Designing a small helical binder for NrdR

The site on this target, the transcriptional repressor NrdR from Lentisphaera, poses a mixed chemical problem. Its helices display greasy side chains that favor burial, while arginines and lysines nearby need water or an opposite charge. A binder has to accommodate both on one small surface.

The target sequence is: MRCPECSNTSNKVLETRLSKDRNILRRRRQCNSCNTRFSTQEEMVRGDLMVIKSGGRKEDFNIQKVREGLQLALRKRPVGDDAINEAVENIKLSVSDRLDREVFSHEIGEMVMIELKRLDEVAYVRFASVYREFKDASEFIETIQSMQSVDYDSDQQ

The starting design, an 81-residue minibinder, is: GNLTYEEMKQDYTYEEKEGFSNEDLLEIVEVKAEELKTAPPEERDDIVLEILDSLIVYAKRYADLDKVAKLWKSGFYIFYQ

Predicted starting complex, target first:
Amino acid sequence: MRCPECSNTSNKVLETRLSKDRNILRRRRQCNSCNTRFSTQEEMVRGDLMVIKSGGRKEDFNIQKVREGLQLALRKRPVGDDAINEAVENIKLSVSDRLDREVFSHEIGEMVMIELKRLDEVAYVRFASVYREFKDASEFIETIQSMQSVDYDSDQQ
Amino acid sequence: GNLTYEEMKQDYTYEEKEGFSNEDLLEIVEVKAEELKTAPPEERDDIVLEILDSLIVYAKRYADLDKVAKLWKSGFYIFYQ
Repeated sequence: MRCPECSNTSNKVLETRLSKDRNILRRRRQCNSCNTRFSTQEEMVRGDLMVIKSGGRKEDFNIQKVREGLQLALRKRPVGDDAINEAVENIKLSVSDRLDREVFSHEIGEMVMIELKRLDEVAYVRFASVYREFKDASEFIETIQSMQSVDYDSDQQ
Repeated sequence: GNLTYEEMKQDYTYEEKEGFSNEDLLEIVEVKAEELKTAPPEERDDIVLEILDSLIVYAKRYADLDKVAKLWKSGFYIFYQ
């Protein structure tokens, strides 16, 4: 770990804490060169979890890409960092609970859409439009209608 | 409320767009789609979001959904390279 002030890699750990779900170690560190204190977090990398892309190509699962997708969809939306962090953790748990060590990219996309639908309707439609690469307006319109109560119960009201 | 061309090039929140007329929303989409053709990669995400928000506001108003479909077919794509 490089010190954020002087870039020296020699430091000592002052404190270690596990996150509530025991998946993240949070450490308070002190640089041995300049005494700057800084925090790091560490998590187990499951190197056997692969994402299967639409062409059959495989790549390592990268939760930071998921976070970046959520952040883009939620740009300028009234959703705070705590809610975004919770969505990221929900997706990590869903992926880590899999018995097969492979996940299709479209499954991750569906997990993201589930979280966005809960968080913000506009972000949900933004993400669905880009992620599913809608080729015509019918898919876009259907997505918007799915958010609205298109099955009116007006006769019962 | 008609917006000028310069005002249509600005970025707005989704909630600000809810105050725009249907005519202005469709014109914003056309202006932003033209900007997207020559936008550098780092600007494209924001332009796409402006287009998407404008179309979402328009479609949710039960505005002419055939106009949404025609705008899509007129060579406008949400995708960017």

All structures and binding outcomes here are computed, and none has been measured. Each mutant is made from the working design, the best so far, and compared with it. Mutations always refer to the binder.

Problem. In the binder, Leu55 of helix 4 touches the target's Phe140, and Trp72 of helix 5 lies against the target's Phe134, Asp136, Ala137 and Phe140. Would L55S/W72F be a predicted gain or loss for binding?

Solution. A loss. The binder repositions, with Ser55 against the target's Phe140 and Ile144 and Phe72 only grazing its Met147. Both side chains shrink, probably leaving the hydrophobic surface less well covered.

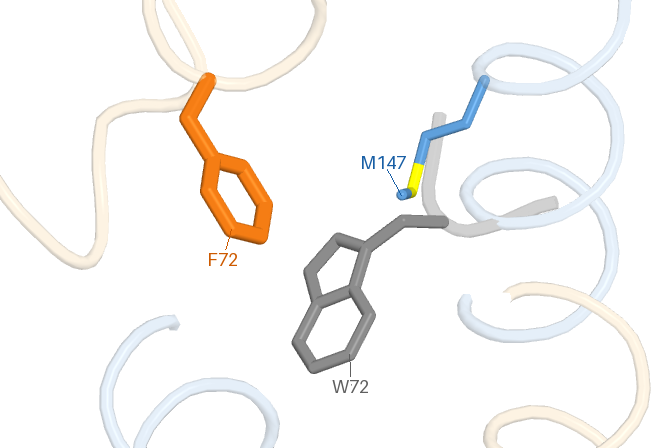
W72F near the target's Met147, with the old binder laid onto the new pose, the old side chain gray, the new one orange and the target blue. Each close-up shows one of several predicted models, with close polar atoms joined by dashes; the description keeps to bonds found in a majority of the models.

Problem. On helix 4, Asp46 forms a salt bridge with the target's Arg75, and Leu52 rests against its Arg126. If D46L/L52N were the only difference, would predicted binding remain the same?

Solution. No, it would fall sharply. In an altered pose, Leu46 touches Arg75 without offering a charge, and Asn52 hydrogen-bonds to the target's Ser129. That bond seems poor payment for an ion pair and a nonpolar contact.

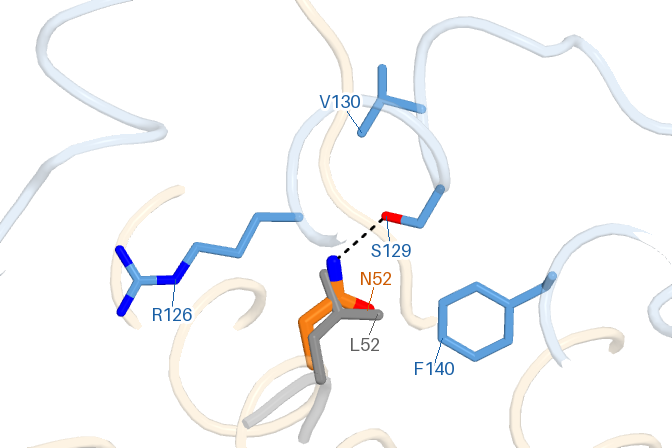
L52N with the target's Arg126, Ser129, Val130 and Phe140.

Problem. Also on helix 4, Asp53 pairs with the target's Arg126, and Ile56 sits against its Val125, Phe140 and Ile144. Does D53Y/I56L sacrifice predicted binding strength?

Solution. Yes, heavily. Tyr53 moves to the target's Val122, and Leu56 exchanges Phe140 for Val122. The binder's Leu52 and Tyr80 gain contacts, but Asp45 and Leu49 let go of the target's Leu72 and Arg75. Leaving Arg126 without its acidic partner is a plausible cause.

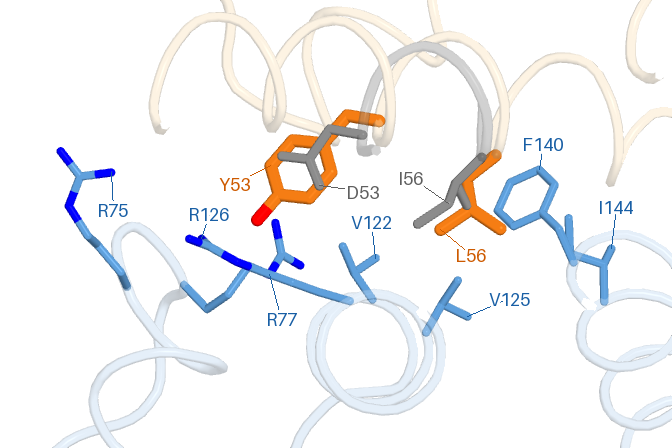
D53Y/I56L with the target's Val122, Val125, Arg126, Phe140 and Ile144.

Problem. The binder's Leu52 touches the target's Arg126, and Val68 of helix 5 meets the target's Phe140 and Ile141. True or false: L52D/V68W would boost predicted affinity.

Solution. False; it plunges, and the mutant cannot be placed reliably. Aspartate may be costly to bury, or tryptophan too bulky for valine's space.

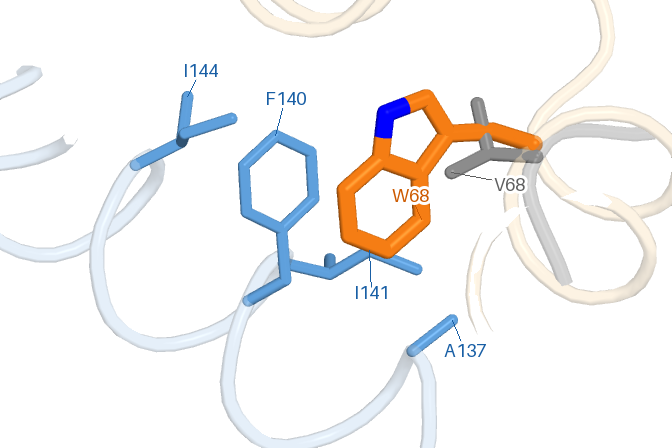
V68W laid onto the earlier design's pose, with the target's Ala137, Phe140, Ile141 and Ile144.

Problem. Glu50 of helix 4 just brushes the target's Lys76, as Phe79 of helix 5 does its Val130. Would E50K/F79L help or hurt predicted binding?

Solution. It hurts badly. Neither new residue holds a contact, although the binder's Tyr62 now hydrogen-bonds to the target's Gln148 and Trp72 reaches its Ser129. Such faint original contacts hardly explain the drop, but Lys50 may be repelled by the target's basic loop.

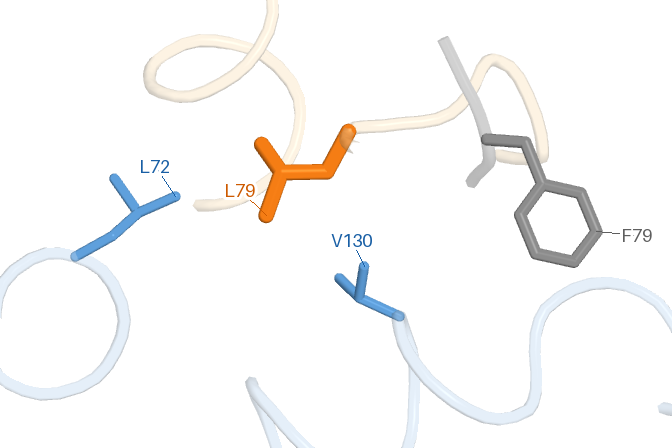
F79L near the target's Leu72 and Val130, with the old binder laid onto the new pose.

Problem. Tyr14 of helix 2 leans on the target's Val122, and Leu52 on its Arg126. With Y14W/L52M as the only change, would predicted binding hold steady?

Solution. No, it would decrease greatly. Both residues keep their partners, and the binder's Tyr62 gains the target's Gln145 and Gln148, but the salt bridge from the binder's Glu15 to the target's Arg77 disappears. The larger ring next door may displace Glu15, or methionine may fit less snugly than leucine.

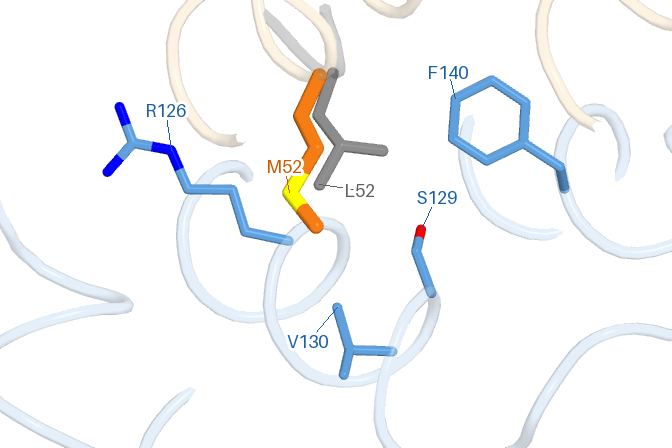
L52M with the target's Arg126, Ser129, Val130 and Phe140.

Problem. Asp11, in a binder loop, pairs with the target's Lys76, while Leu55 touches its Phe140 and Phe79 skims its Val130. Does D11G/L55M/F79M cost predicted binding strength?

Solution. No, strength is about preserved, and the working design stays. Met55 still meets Phe140, while Gly11 and Met79 make no lasting contact. Methionine apparently substitutes for leucine here, and the lost salt bridge may be worth little, as is common for exposed ion pairs.

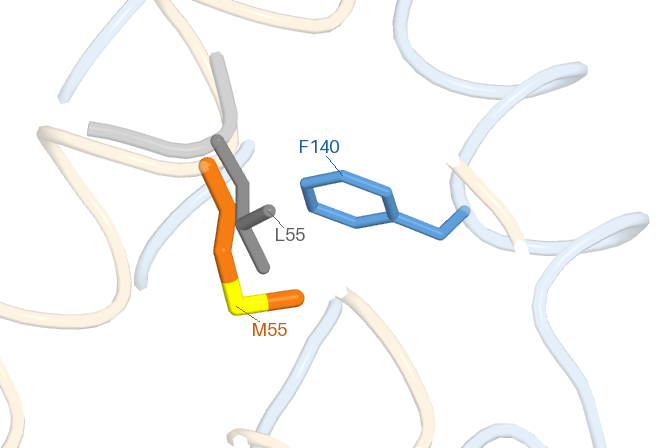
L55M with the target's Phe140.

Problem. The binder's Leu52 contacts the target's Arg126, Leu65 of helix 5 its Ile141, and Phe79, lightly, its Val130. True or false: L52R/L65Y/F79W would raise predicted affinity.

Solution. False; it drops steeply. Arg52 lies against Val130 instead of Arg126, Tyr65 keeps Ile141, Trp79 finds no regular partner, and the binder's Trp72 adds the target's Ser129. Placing a positive charge near Arg126 is one likely penalty.

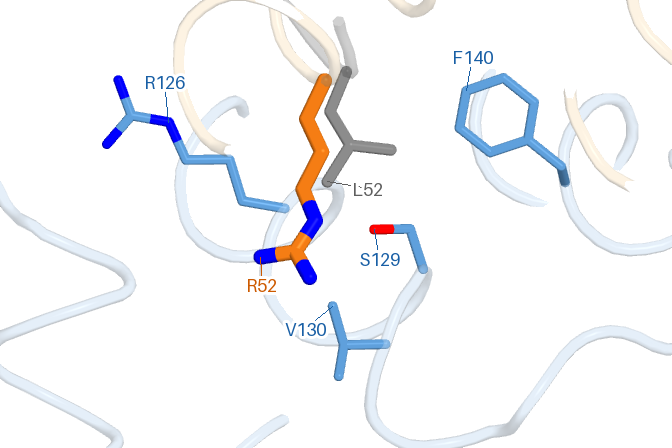
L52R with the target's Arg126, Ser129, Val130 and Phe140.

Problem. Ile56 covers the target's Val125, Phe140 and Ile144. Lys60, further along helix 4, pairs with the target's Glu121, touches its Ile144 and hydrogen-bonds to its Gln148 through backbone. Would I56P/K60R be a predicted gain or loss?

Solution. A large loss, with no trustworthy binding arrangement. Arginine keeps the charge, so suspicion falls on proline, which lacks the backbone hydrogen a helix needs and may distort helix 4.

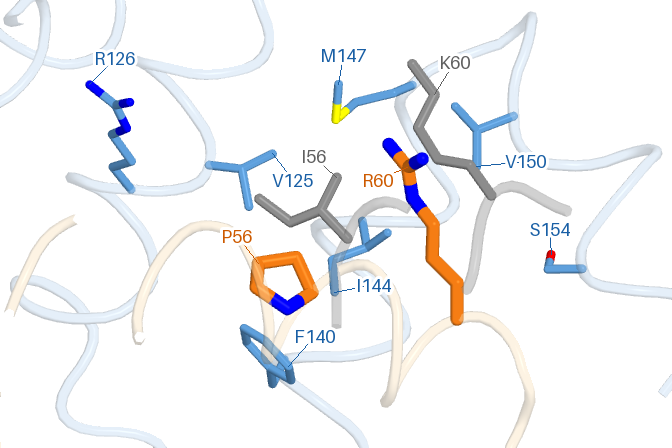
I56P/K60R with target residues including Val125, Arg126, Phe140 and Ile144.

Problem. Neither Leu26 of helix 3 nor Tyr62, in the loop after helix 4, consistently touches the target. If L26I/Y62I were the only difference, would predicted binding remain the same?

Solution. No, it would increase, and this mutant becomes the working design. Neither isoleucine engages the target, but the binder's Tyr80 now rests against the target's Lys135. The effect may be indirect, through the binder's own fold; the contacts do not settle it.

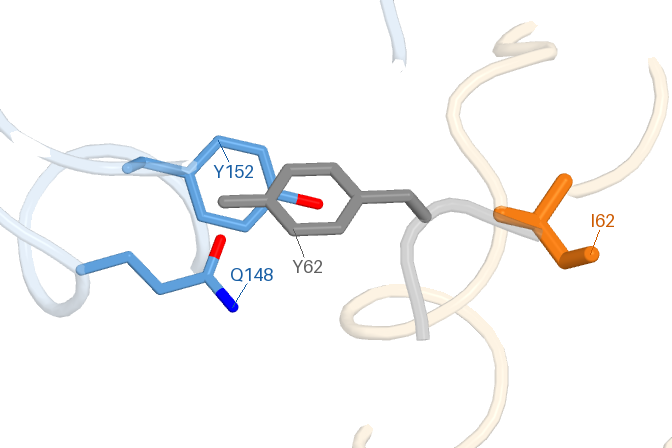
Y62I with the target's Gln148 and Tyr152.

Problem. In the working design, Leu52 touches the target's Arg126 and Ser129, Ile56 its Val125, Phe140 and Ile144, and Lys60 pairs with its Glu121. Does L52F/I56A/K60A sacrifice predicted binding strength?

Solution. Yes, a great deal, and the complex can no longer be modelled with confidence. The alanines remove hydrophobic bulk and a charge, while phenylalanine may crowd its neighbors.

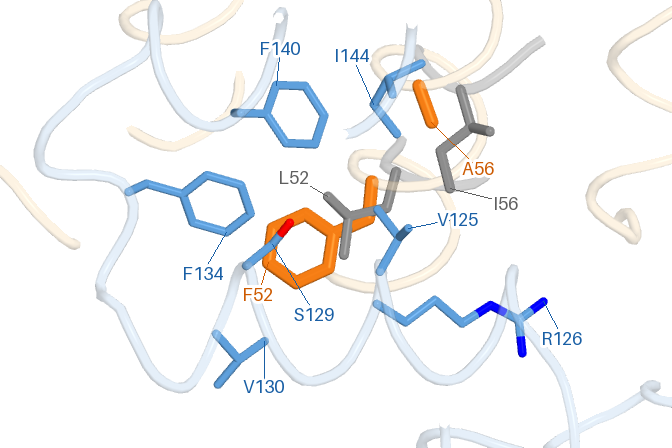
L52F/I56A with target residues including Val125, Arg126, Ser129, Phe140 and Ile144.

Problem. On helix 4, Leu49 lies along the target's Arg75 and Arg126, and Ala59 meets its Ile144. True or false: L49I/A59L would boost predicted affinity.

Solution. False; it goes down. Yet Ile49 adds the target's Leu72, Leu59 adds its Phe140 and Ile141, and the binder's Glu50 pairs with its Lys76. These extra contacts do not explain the decline, though the new shapes might strain a close fit.

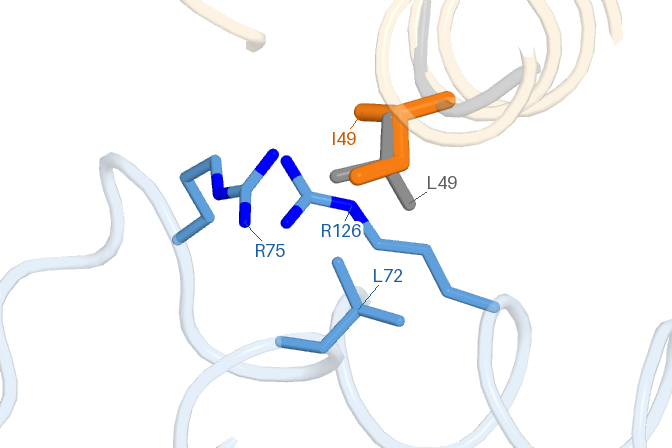
L49I with the target's Leu72, Arg75 and Arg126.

Problem. Glu15 of helix 2 pairs with the target's Arg77, Glu50 lightly touches its Lys76, and Ala69 of helix 5 grazes its Ala137. Would predicted binding gain or lose from E15K/E50R/A69Y?

Solution. It loses heavily, and no dependable pose emerges. Turning acids into bases opposite a positive loop probably creates repulsion, and tyrosine may be too large for alanine's place.

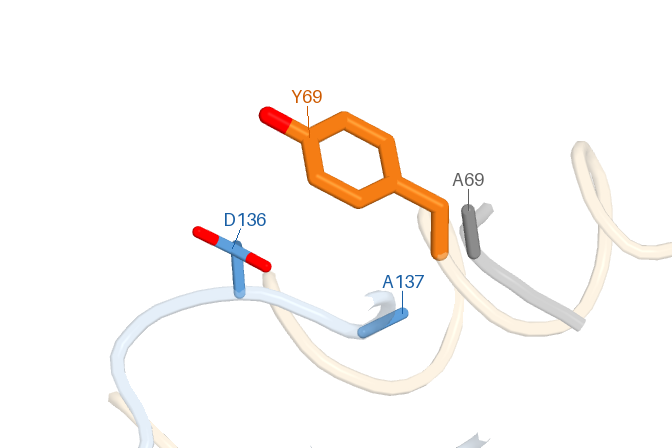
A69Y with the target's Asp136 and Ala137.

Problem. The binder's Asp11 and Glu15 form salt bridges with the target's Lys76 and Arg77, and Ala69 just reaches its Ala137. Would D11G/E15F/A69I leave predicted binding unchanged?

Solution. No, it would weaken greatly. Gly11 and Phe15 hold no contact, while Ile69 presses against the target's Ala137 and Ile141. Since D11G was tolerated in an earlier combination, losing Glu15 or enlarging Ala69 seems the likelier cause.

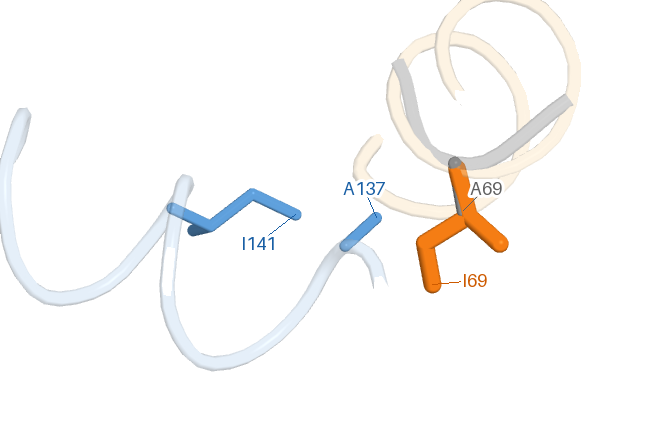
A69I with the target's Ala137 and Ile141.

Problem. Ile56 contacts the target's Val125, Phe140 and Ile144, and the binder's loop residue Ala63 touches the target's Gln156. Does I56V/A63R give up predicted binding strength?

Solution. Yes, strength is sacrificed. Val56 keeps the same partners, and Arg63 hydrogen-bonds to the target's Gln148. Valine, one carbon smaller, may fill the space less completely, although the arginine could also be responsible.

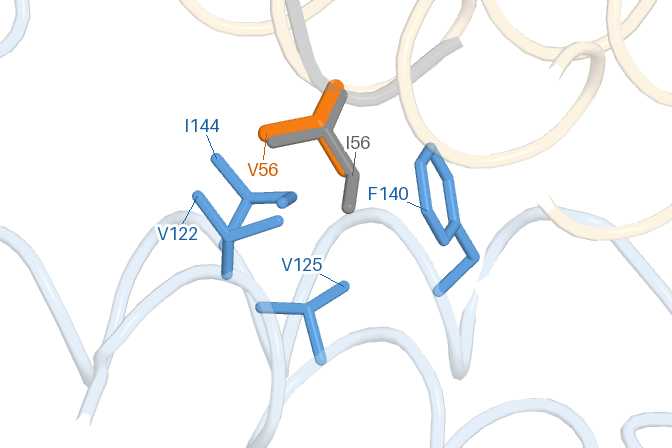
I56V with the target's Val122, Val125, Phe140 and Ile144.

Problem. Ile56 sits against the target's Val125, Phe140 and Ile144, Ile62 has no regular partner, and Leu65 touches the target's Ile141. True or false: I56M/I62V/L65E would raise predicted affinity.

Solution. True, it goes up, and this mutant becomes the working design. Met56 trades Phe140 for the target's Val122, Val62 stays unengaged, and Glu65 keeps Ile141 while hydrogen-bonding to the target's Gln145. The binder's Tyr80 no longer rests against the target's Lys135. Leucine at 56 made the same trade in a mutant that fared badly, so methionine's flexibility, the new hydrogen bond or both may matter more.

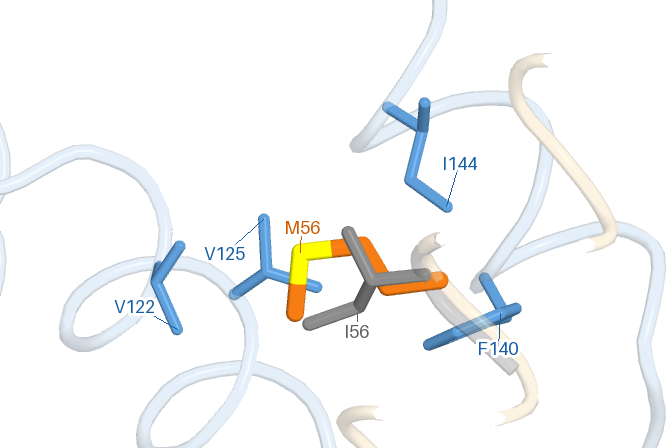
I56M with the target's Val122, Val125, Phe140 and Ile144.

Problem. Asp45 of helix 4 touches the target's Leu72, and Ala63 now has no consistent contact. Would D45L/A63P be a predicted gain or loss?

Solution. Neither one, so the working design stays. Leu45 keeps Leu72 and Pro63 remains free. The binder's Leu52 swaps the target's Arg126 for Phe140, and Met56 adds its Glu121. Position 45 seems indifferent to charge, and a loop can often accommodate proline.

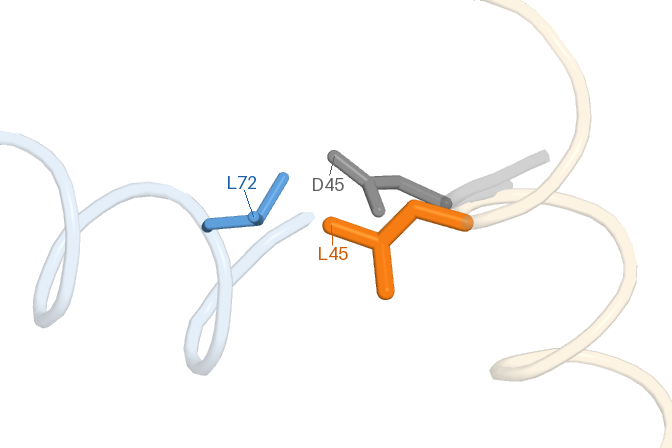
D45L with the target's Leu72.

The best design overall carries L26I/I56M/Y62V/L65E relative to the start. It is predicted to bind better, and its interface is modelled with confidence.

Its sequence is: GNLTYEEMKQDYTYEEKEGFSNEDLIEIVEVKAEELKTAPPEERDDIVLEILDSLMVYAKRVADEDKVAKLWKSGFYIFYQ

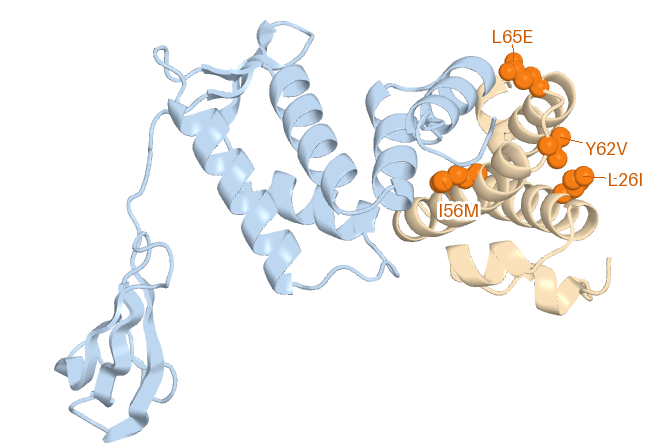
The final complex, with the target pale blue, the binder pale orange and side chains that differ from the start as orange spheres.

What, then, does this target want? Every mutant combines mutations, so the lessons for single positions are inferences. The predictions favor hydrophobic coverage from binder helices 4 and 5: Leu52 against the target's Arg126 and Ser129, leucine or methionine at 55 against Phe140, Met56 against Val122, Val125 and Ile144, Val68 against Ile141, and Trp72 across Phe134, Asp136, Ala137 and Phe140. The binder's Tyr14 and Leu49 extend that coverage to the target's Val122 and Arg126.

Around this core, the predictions favor complementary polar groups. The binder's Glu15, Asp46 and Asp53 pair with the target's Arg77, Arg75 and Arg126, respectively, Lys60 pairs with its Glu121, and Glu65 hydrogen-bonds to its Gln145. A small branched residue suits binder position 62, while 11, 45 and 79 appear more forgiving.

The predictions disfavor replacing the binder's Leu52, putting proline or a smaller residue at 56, shrinking Trp72, adding bulk at 59, 68 or 69, and turning positive charge toward the target's basic loop. Extra contacts alone are no assurance of stronger predicted binding.